# Shaping a Nanobody Against Ribosome-Binding Factor A

The target is ribosome-binding factor A from a Gemmatimonadota bacterium.

Target sequence: MPHRYRRADRVDALLKQEIARVMREEVKDPRVGFATVMDVASSPDLRHARIYVSVMGTETEKEETLSALRSASGFVRARVGEEITLKHLPELHFELDRSLEKAARIDAILGGRRTPDPSEE

Starting nanobody, numbered sequentially: QVQLQESGGGLVQAGGSLRLSCAASGRTSSLIAMGWFRQAPGKEREFVATVNVKKDSTVYADFVKGRFTLSRDNAKNMVYLQMNSLKPEDTAVYYCGAARSVTFVLYAQAYDYWGQGTQVTVSS

A model of the two together, with the target as the first chain:
């Protein structure tokens, strides 16, 4: 998309980077499983940001991970705010990302836990 | 703090098998994930497989496609990578990594400790 690179896209990239750092380094909830931030989509006014997370595991593990991240959203937001200079820091809404189950794979996910390609080389 | 030692690399013909081992020593109680990455010359480290050492759950890179199996010895903070049906494309230095978190384990940056690597060479 030739006009995809906007200020919101730049803010989304910064948010993704800092959210990833906080999740990796500072979120301690043992309910969090193998989770990776796939995308961040902020609203144009930066009041809200959706955080799409891919989670590897059973459906129960996915639900537990998402619940833990949602419970931690205020903590994550506060920690991100210490590193990013924005006039308004968005509220964070964690959503399960299932787009990789429908699209071409990327190197961030999909080991062999779900219906893997049975023709492993 | 934590030391990782890989072993089991070597030269093998295509279609063959190797078993890699990684032993963690030191202050291992904080470790949550242990896994394997590989690096071919001129490329970045590429995720292979990781296990959550507290829950015994495992994730694999797509290219593994059931050829590799990650297992561990609960008592010894050891992980093993059984590599079957090896291809020339699997040729790389294999690194053991350990992390204090299970998030972002598909990325090398998530790992706090690394071994020195073991060479795997698959000839045609």
């Amino acid at each position: 998309m030739p006009h995809r690179y906007r200020r919101a896209d730049r803010v989304d990239a910064l948010l993704k980077q800092e959210i990833a750092r906080v999740m990796r380094e500072e979120v301690k909830d043992p309910r969090v499983g193998f989770a990776t931030v796939m995308d961040v989509a902020s609203s144009p006014d930066l009041r809200h940001a959706r955080i799409y997370v891919s989670v590897m595991g059973t459906e129960t593990e996915k639900e537990e991970t998402l619940s833990a991240l949602r419970s931690a959203s205020g903590f994550v937001r506060a920690r991100v705010g210490e590193e990013i200079t924005l006039k308004h820091l968005p509220e964070l809404h964690f959503e399960l990302d299932r787009s990789l189950e429908k699209a071409a794979r990327i190197d961030a996910i999909l080991g062999g836990r779900r219906t893997p390609d049975p023709s492993e080389e | 703090q934590v030391q990782l030692q890989e072993s089991g690399g070597g030269l093998v013909q295509a279609g063959g098998s190797l078993r890699l081992s990684c032993a963690a020593s030191g202050r291992t109680s904080s470790l949550i994930a242990m896994g394997w990455f590989r690096q071919a010359p001129g490329k970045e480290r590429e995720f292979v497989a990781t296990v959550n050492v507290k829950k015994d759950s495992t994730v694999y890179a797509d290219f593994v496609k059931g050829r590799f199996t990650l297992s561990r010895d609960n008592a010894k903070n050891m992980v093993y990578l059984q590599m079957n049906s090896l291809k020339p494309e699997d040729t790389a230095v294999y690194y053991c990594g350990a992390a204090r978190s299970v998030t972002f384990v598909l990325y090398a940056q998530a790992y706090d400790y690394w071994g020195q690597g073991t060479q795997v060479t698959v000839s045609s």

All structures and binding effects here are computed predictions that only experiments could confirm.

## CDR2, CDR3 and the target's Phe34

The starting nanobody is the first template, the design against which a mutant is judged. D56G/S57I changes CDR2, where Asp56 has no lasting target contact and Ser57 grazes target Phe34 and Glu61. The pair is expected to hurt binding. The mutant cannot be placed reliably on the target, perhaps because glycine loosens the loop or isoleucine crowds it.

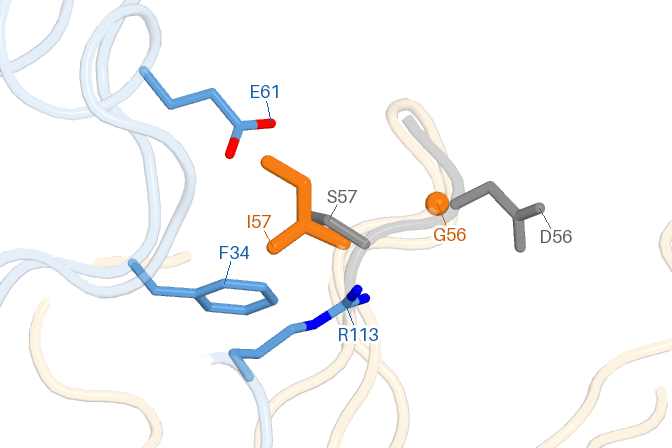
D56G/S57I overlaid on the template's pose, with old side chains gray, new ones orange, and target Phe34, Glu61 and Arg113 blue. Only one of the repeated predictions is pictured each time, with dashes for its possible hydrogen bonds; some don't hold up in repeat predictions, and the text doesn't count them.

D56G/T103D combines the same glycine with a change at CDR3 Thr103, which hydrogen-bonds to the backbone of target Arg24. This too is expected to hurt, and the binding mode is uncertain. Aspartate may sit poorly against backbone carbonyls, although the shared glycine could be responsible.

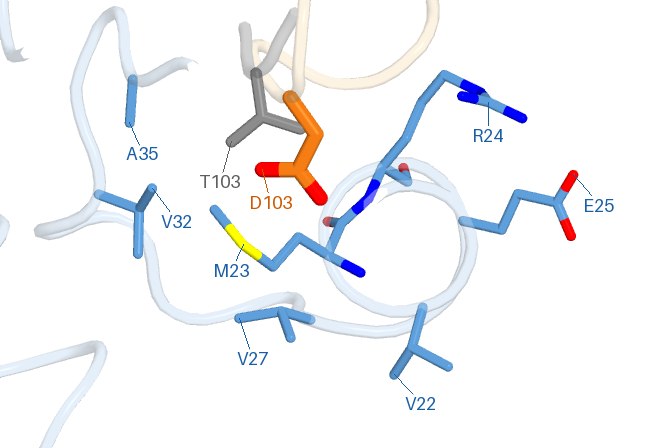
T103D on the template's pose, near target Met23, Arg24 and Ala35.

In T58I/V102T, the outgoing Thr58 brushes target Phe34, while Val102 rests against target Gly33 and Phe34. The mutations are expected to hurt. No dependable complex emerges to show whether either one disturbs the fit around the aromatic ring.

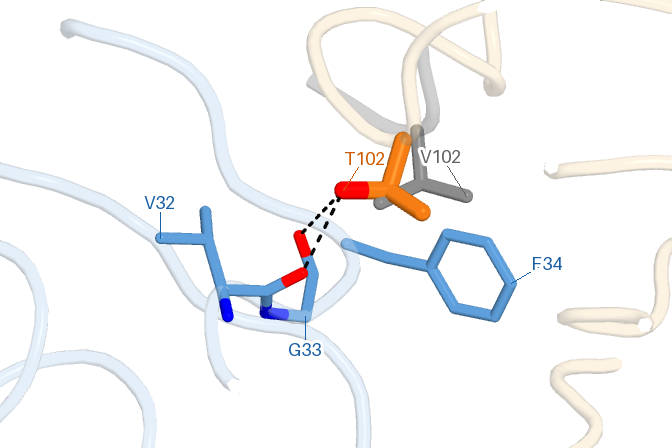
V102T beside target Val32, Gly33 and Phe34.

T58E/V59I alters the peripheral Thr58 along with Val59, which lies against target Phe34 and Met56. This mutant is expected to help greatly and becomes the template. Both new residues keep their predecessors' partners, but the binder shifts and its Ser57 gains a hydrogen bond to target Glu61. Isoleucine's extra carbon may fill the hydrophobic patch better, though the two mutations are not tested separately.

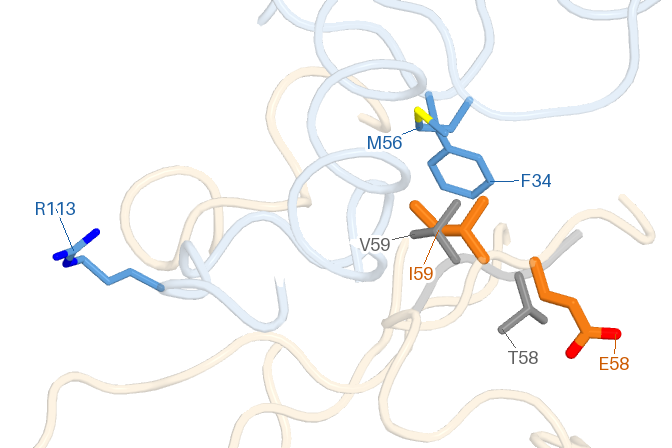
T58E/V59I with target Phe34, Met56 and Arg113.

## Around the target's Arg24 and Ala35–Val37 strand

Y107F/A110V removes the hydroxyl from Tyr107, which leans on target Thr36, and enlarges Ala110, whose backbone hydrogen-bonds to target Arg24. Together they are expected to hurt severely. The new contacts are unresolved; valine's branching might distort CDR3, or the hydroxyl might matter in this template.

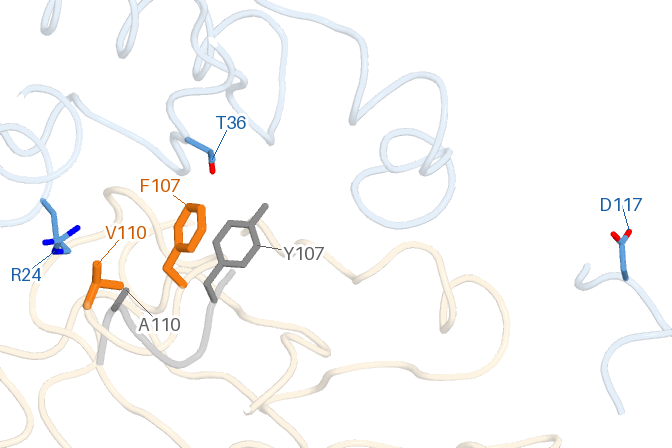
Y107F/A110V near target Arg24, Thr36 and Asp117.

I59L/F104W reshapes two hydrophobic contacts. Ile59 meets target Phe34 and Met56, while Phe104 covers target Ala20, Thr36 and Val37 and pairs its backbone with that of Ala35. The change is expected to hurt badly, leaving no trustworthy placement. Tryptophan may be too bulky, or leucine may branch in an unsuitable place.

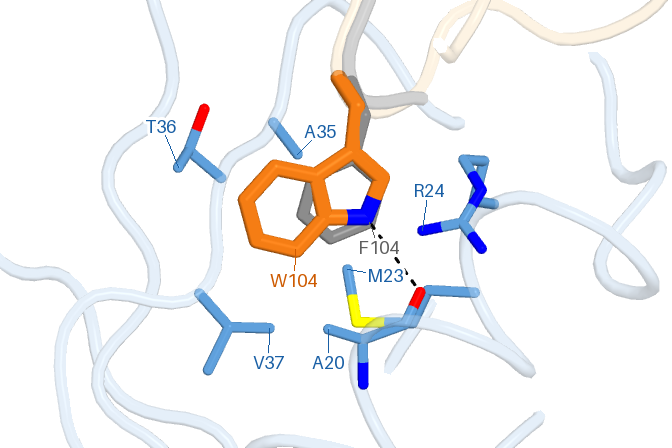
F104W among target Ala20, Ala35, Thr36 and Val37.

S101D/V102I replaces Ser101, which touches target Arg24 and hydrogen-bonds to its backbone, and Val102, the neighbor of target Gly33 and Phe34. It is expected to hurt considerably. With the geometry unsettled, one can only infer that losing serine's hydroxyl or crowding position 102 outweighs any attraction between aspartate and arginine.

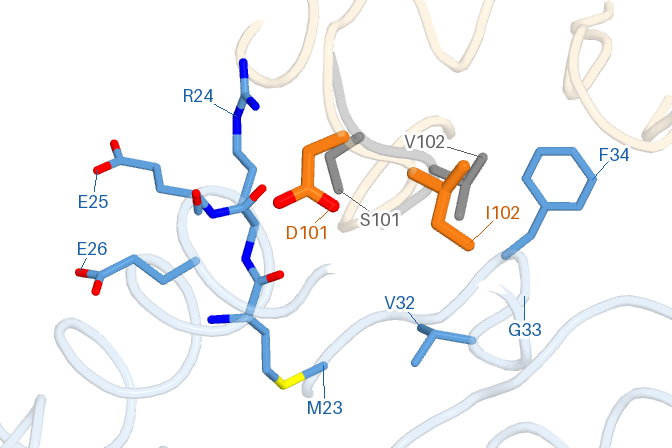
S101D/V102I on the template's pose, by target Arg24, Gly33 and Phe34.

S57A/Y111S trims Ser57, the hydrogen-bond partner of target Glu61, and Tyr111, which only skims target Arg24. These mutations are expected to hurt substantially, and no clear complex is predicted. Alanine cannot keep the side-chain hydrogen bond, and the tyrosine ring may have been supporting CDR3 itself.

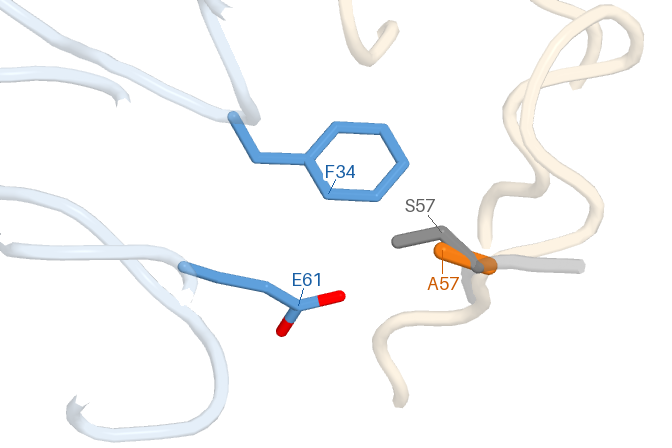
S57A on the template's pose, facing target Phe34 and Glu61.

F104L/D112N shrinks Phe104, which lies along the target strand, and neutralizes Asp112, which forms a salt bridge with target Arg24. The combination is expected to hurt greatly. Its contacts cannot be assigned, but losing the charge pair is a plausible cause, possibly compounded by leucine's different shape.

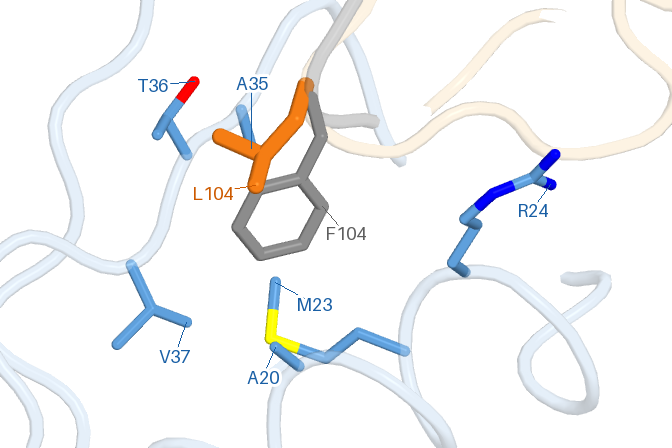
F104L on the template's pose, near target Ala20, Thr36 and Val37.

## The center and flanks of the CDR3 contact

S57Q/V102K lengthens Ser57, bonded to target Glu61, and Val102, seated on target Gly33 and Phe34. This mutant is expected to hurt sharply and has no well-defined orientation. Both sites may need short side chains, and lysine's charge would be costly to bury.

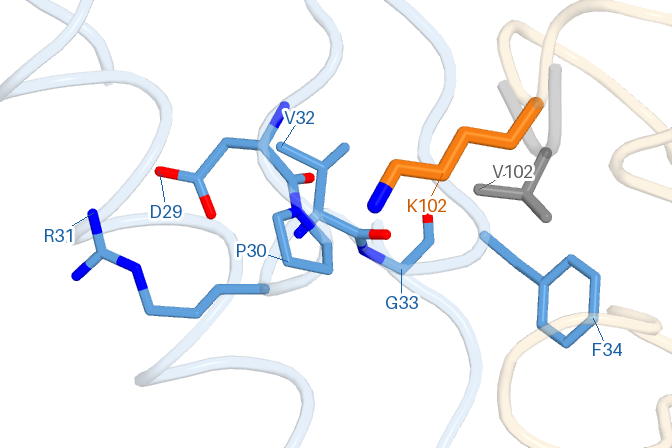
V102K on the template's pose, alongside target Asp29 through Phe34.

With S101Q/L106H, the residues replaced are Ser101, bonded to the backbone of target Arg24, and Leu106, which has no persistent target partner. The pair is expected to hurt markedly. No reliable structure explains this, though glutamine may be too long to reproduce serine's bond.

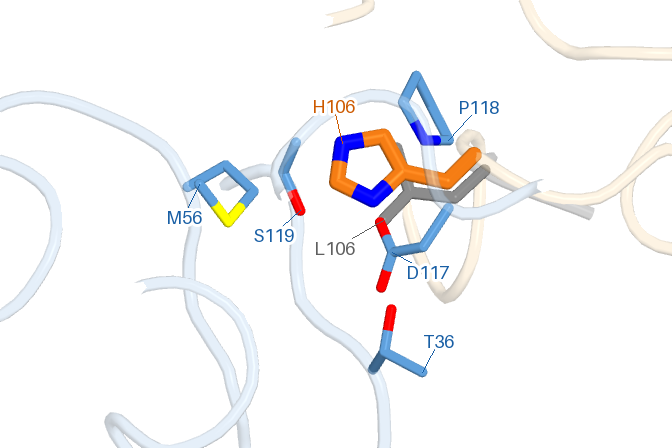
L106H on the template's pose, with target Thr36, Met56 and Asp117.

Y107N/D112Q puts amides in place of Tyr107, against target Thr36, and Asp112, paired with target Arg24. It is expected to hurt heavily, and where it would sit is unclear. Removing both an aromatic surface and a salt bridge probably leaves CDR3 poorly anchored.

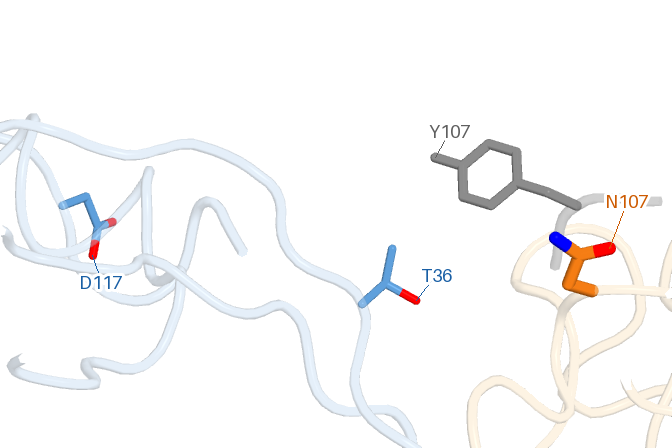
Y107N near target Thr36 and Asp117.

R100P/T103G changes Arg100, in glancing contact with target Lys28, and Thr103, which in this template rests on target Ala35. The mutations are expected to hurt a great deal. No convincing arrangement is found; proline restricts the backbone while glycine frees it, so CDR3 may lose its shape.

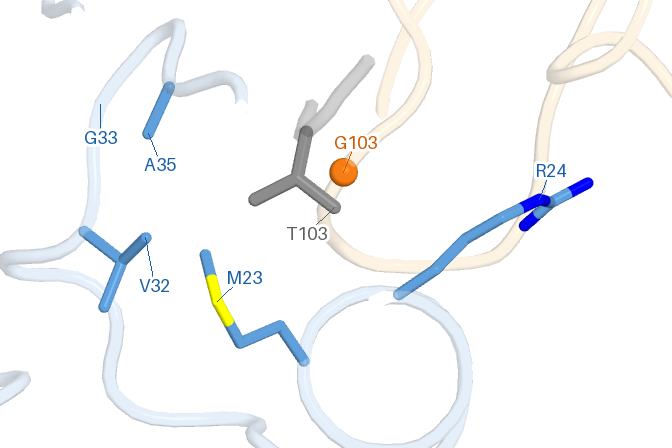
T103G on the template's pose, near target Met23, Arg24 and Ala35.

V102T/F104E brings polar groups to Val102, on target Gly33 and Phe34, and Phe104, on target Ala20, Thr36 and Val37. This pair is expected to help, and both mutations enter the template. Thr102 keeps valine's packing and adds hydrogen bonds to the backbone of target Val32 and Gly33. Glu104 still touches target Ala20 and Thr36, retains the backbone pairing with Ala35, and hydrogen-bonds to the backbone of Val37. Binder Thr103 moves from target Ala35 to Met23 and Arg24, while binder Ser57 loses its bond to target Glu61.

The likely lesson is that polar side chains can replace hydrophobic ones where target backbone groups offer partners. V102T also appeared in the unfavorable T58I/V102T, so any benefit may depend on its surroundings.

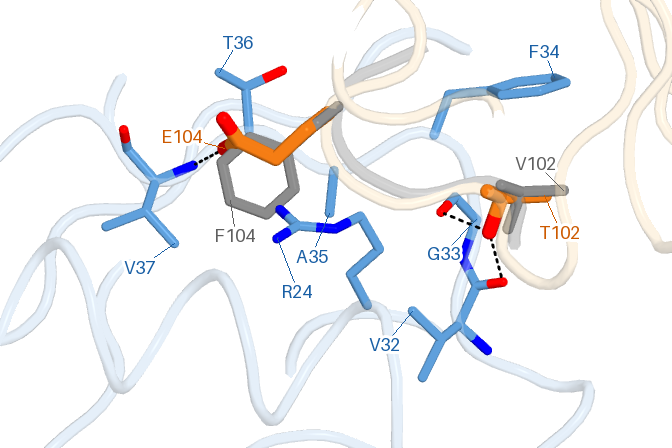
V102T/F104E with target Arg24 and Val32 through Val37.

E58T/Y107F restores threonine at Glu58, on the fringe of target Phe34, and removes the hydroxyl from Tyr107, on target Thr36. The mutant is expected to help and is carried forward. Thr58 stays peripheral, while Phe107 keeps target Thr36 and also reaches Leu110 and Arg113. In the binder's framework, Phe47 now meets target Ile106, and Asp62 hydrogen-bonds to the backbone of target Arg105 and Ile106. A less polar ring may suit this target helix. The contrast with Y107F/A110V could reflect either the accompanying mutation or the changed template.

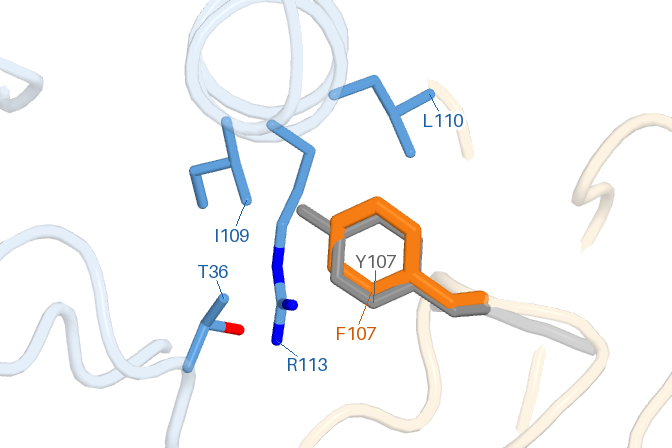
Y107F with target Thr36, Ile109, Leu110 and Arg113.

## The whole interface

The best design carries V59I/V102T/F104E/Y107F, a set expected to help binding greatly relative to the start, and its interface is modelled with confidence.

Final sequence: QVQLQESGGGLVQAGGSLRLSCAASGRTSSLIAMGWFRQAPGKEREFVATVNVKKDSTIYADFVKGRFTLSRDNAKNMVYLQMNSLKPEDTAVYYCGAARSTTEVLFAQAYDYWGQGTQVTVSS

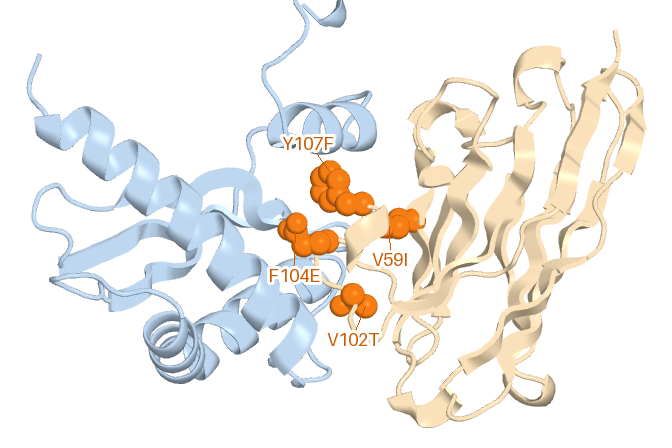
The final complex, with the target pale blue, the binder pale orange and the mutated side chains as orange spheres.

The predictions favor a binder that surrounds target Phe34, using a branched hydrophobic residue such as Ile59 together with Thr50, Asn52 and Val105. They favor small hydroxyl side chains at binder positions 101 to 103, close to the target backbone. At 104, glutamate bonds to the target strand and, in the final model, forms a salt bridge with target Arg113. Nonpolar Phe47, Leu106 and Phe107 engage the target helix bearing Ile106, Ile109 and Leu110, while binder Asp62 bonds to its backbone.

The changes to avoid are less certain, because mutations come in pairs. The predictions disfavor mutants with larger residues at binder positions 101 or 102, tryptophan or leucine at 104, a neutral amide replacing Asp112, or new glycine or proline in the binding loops.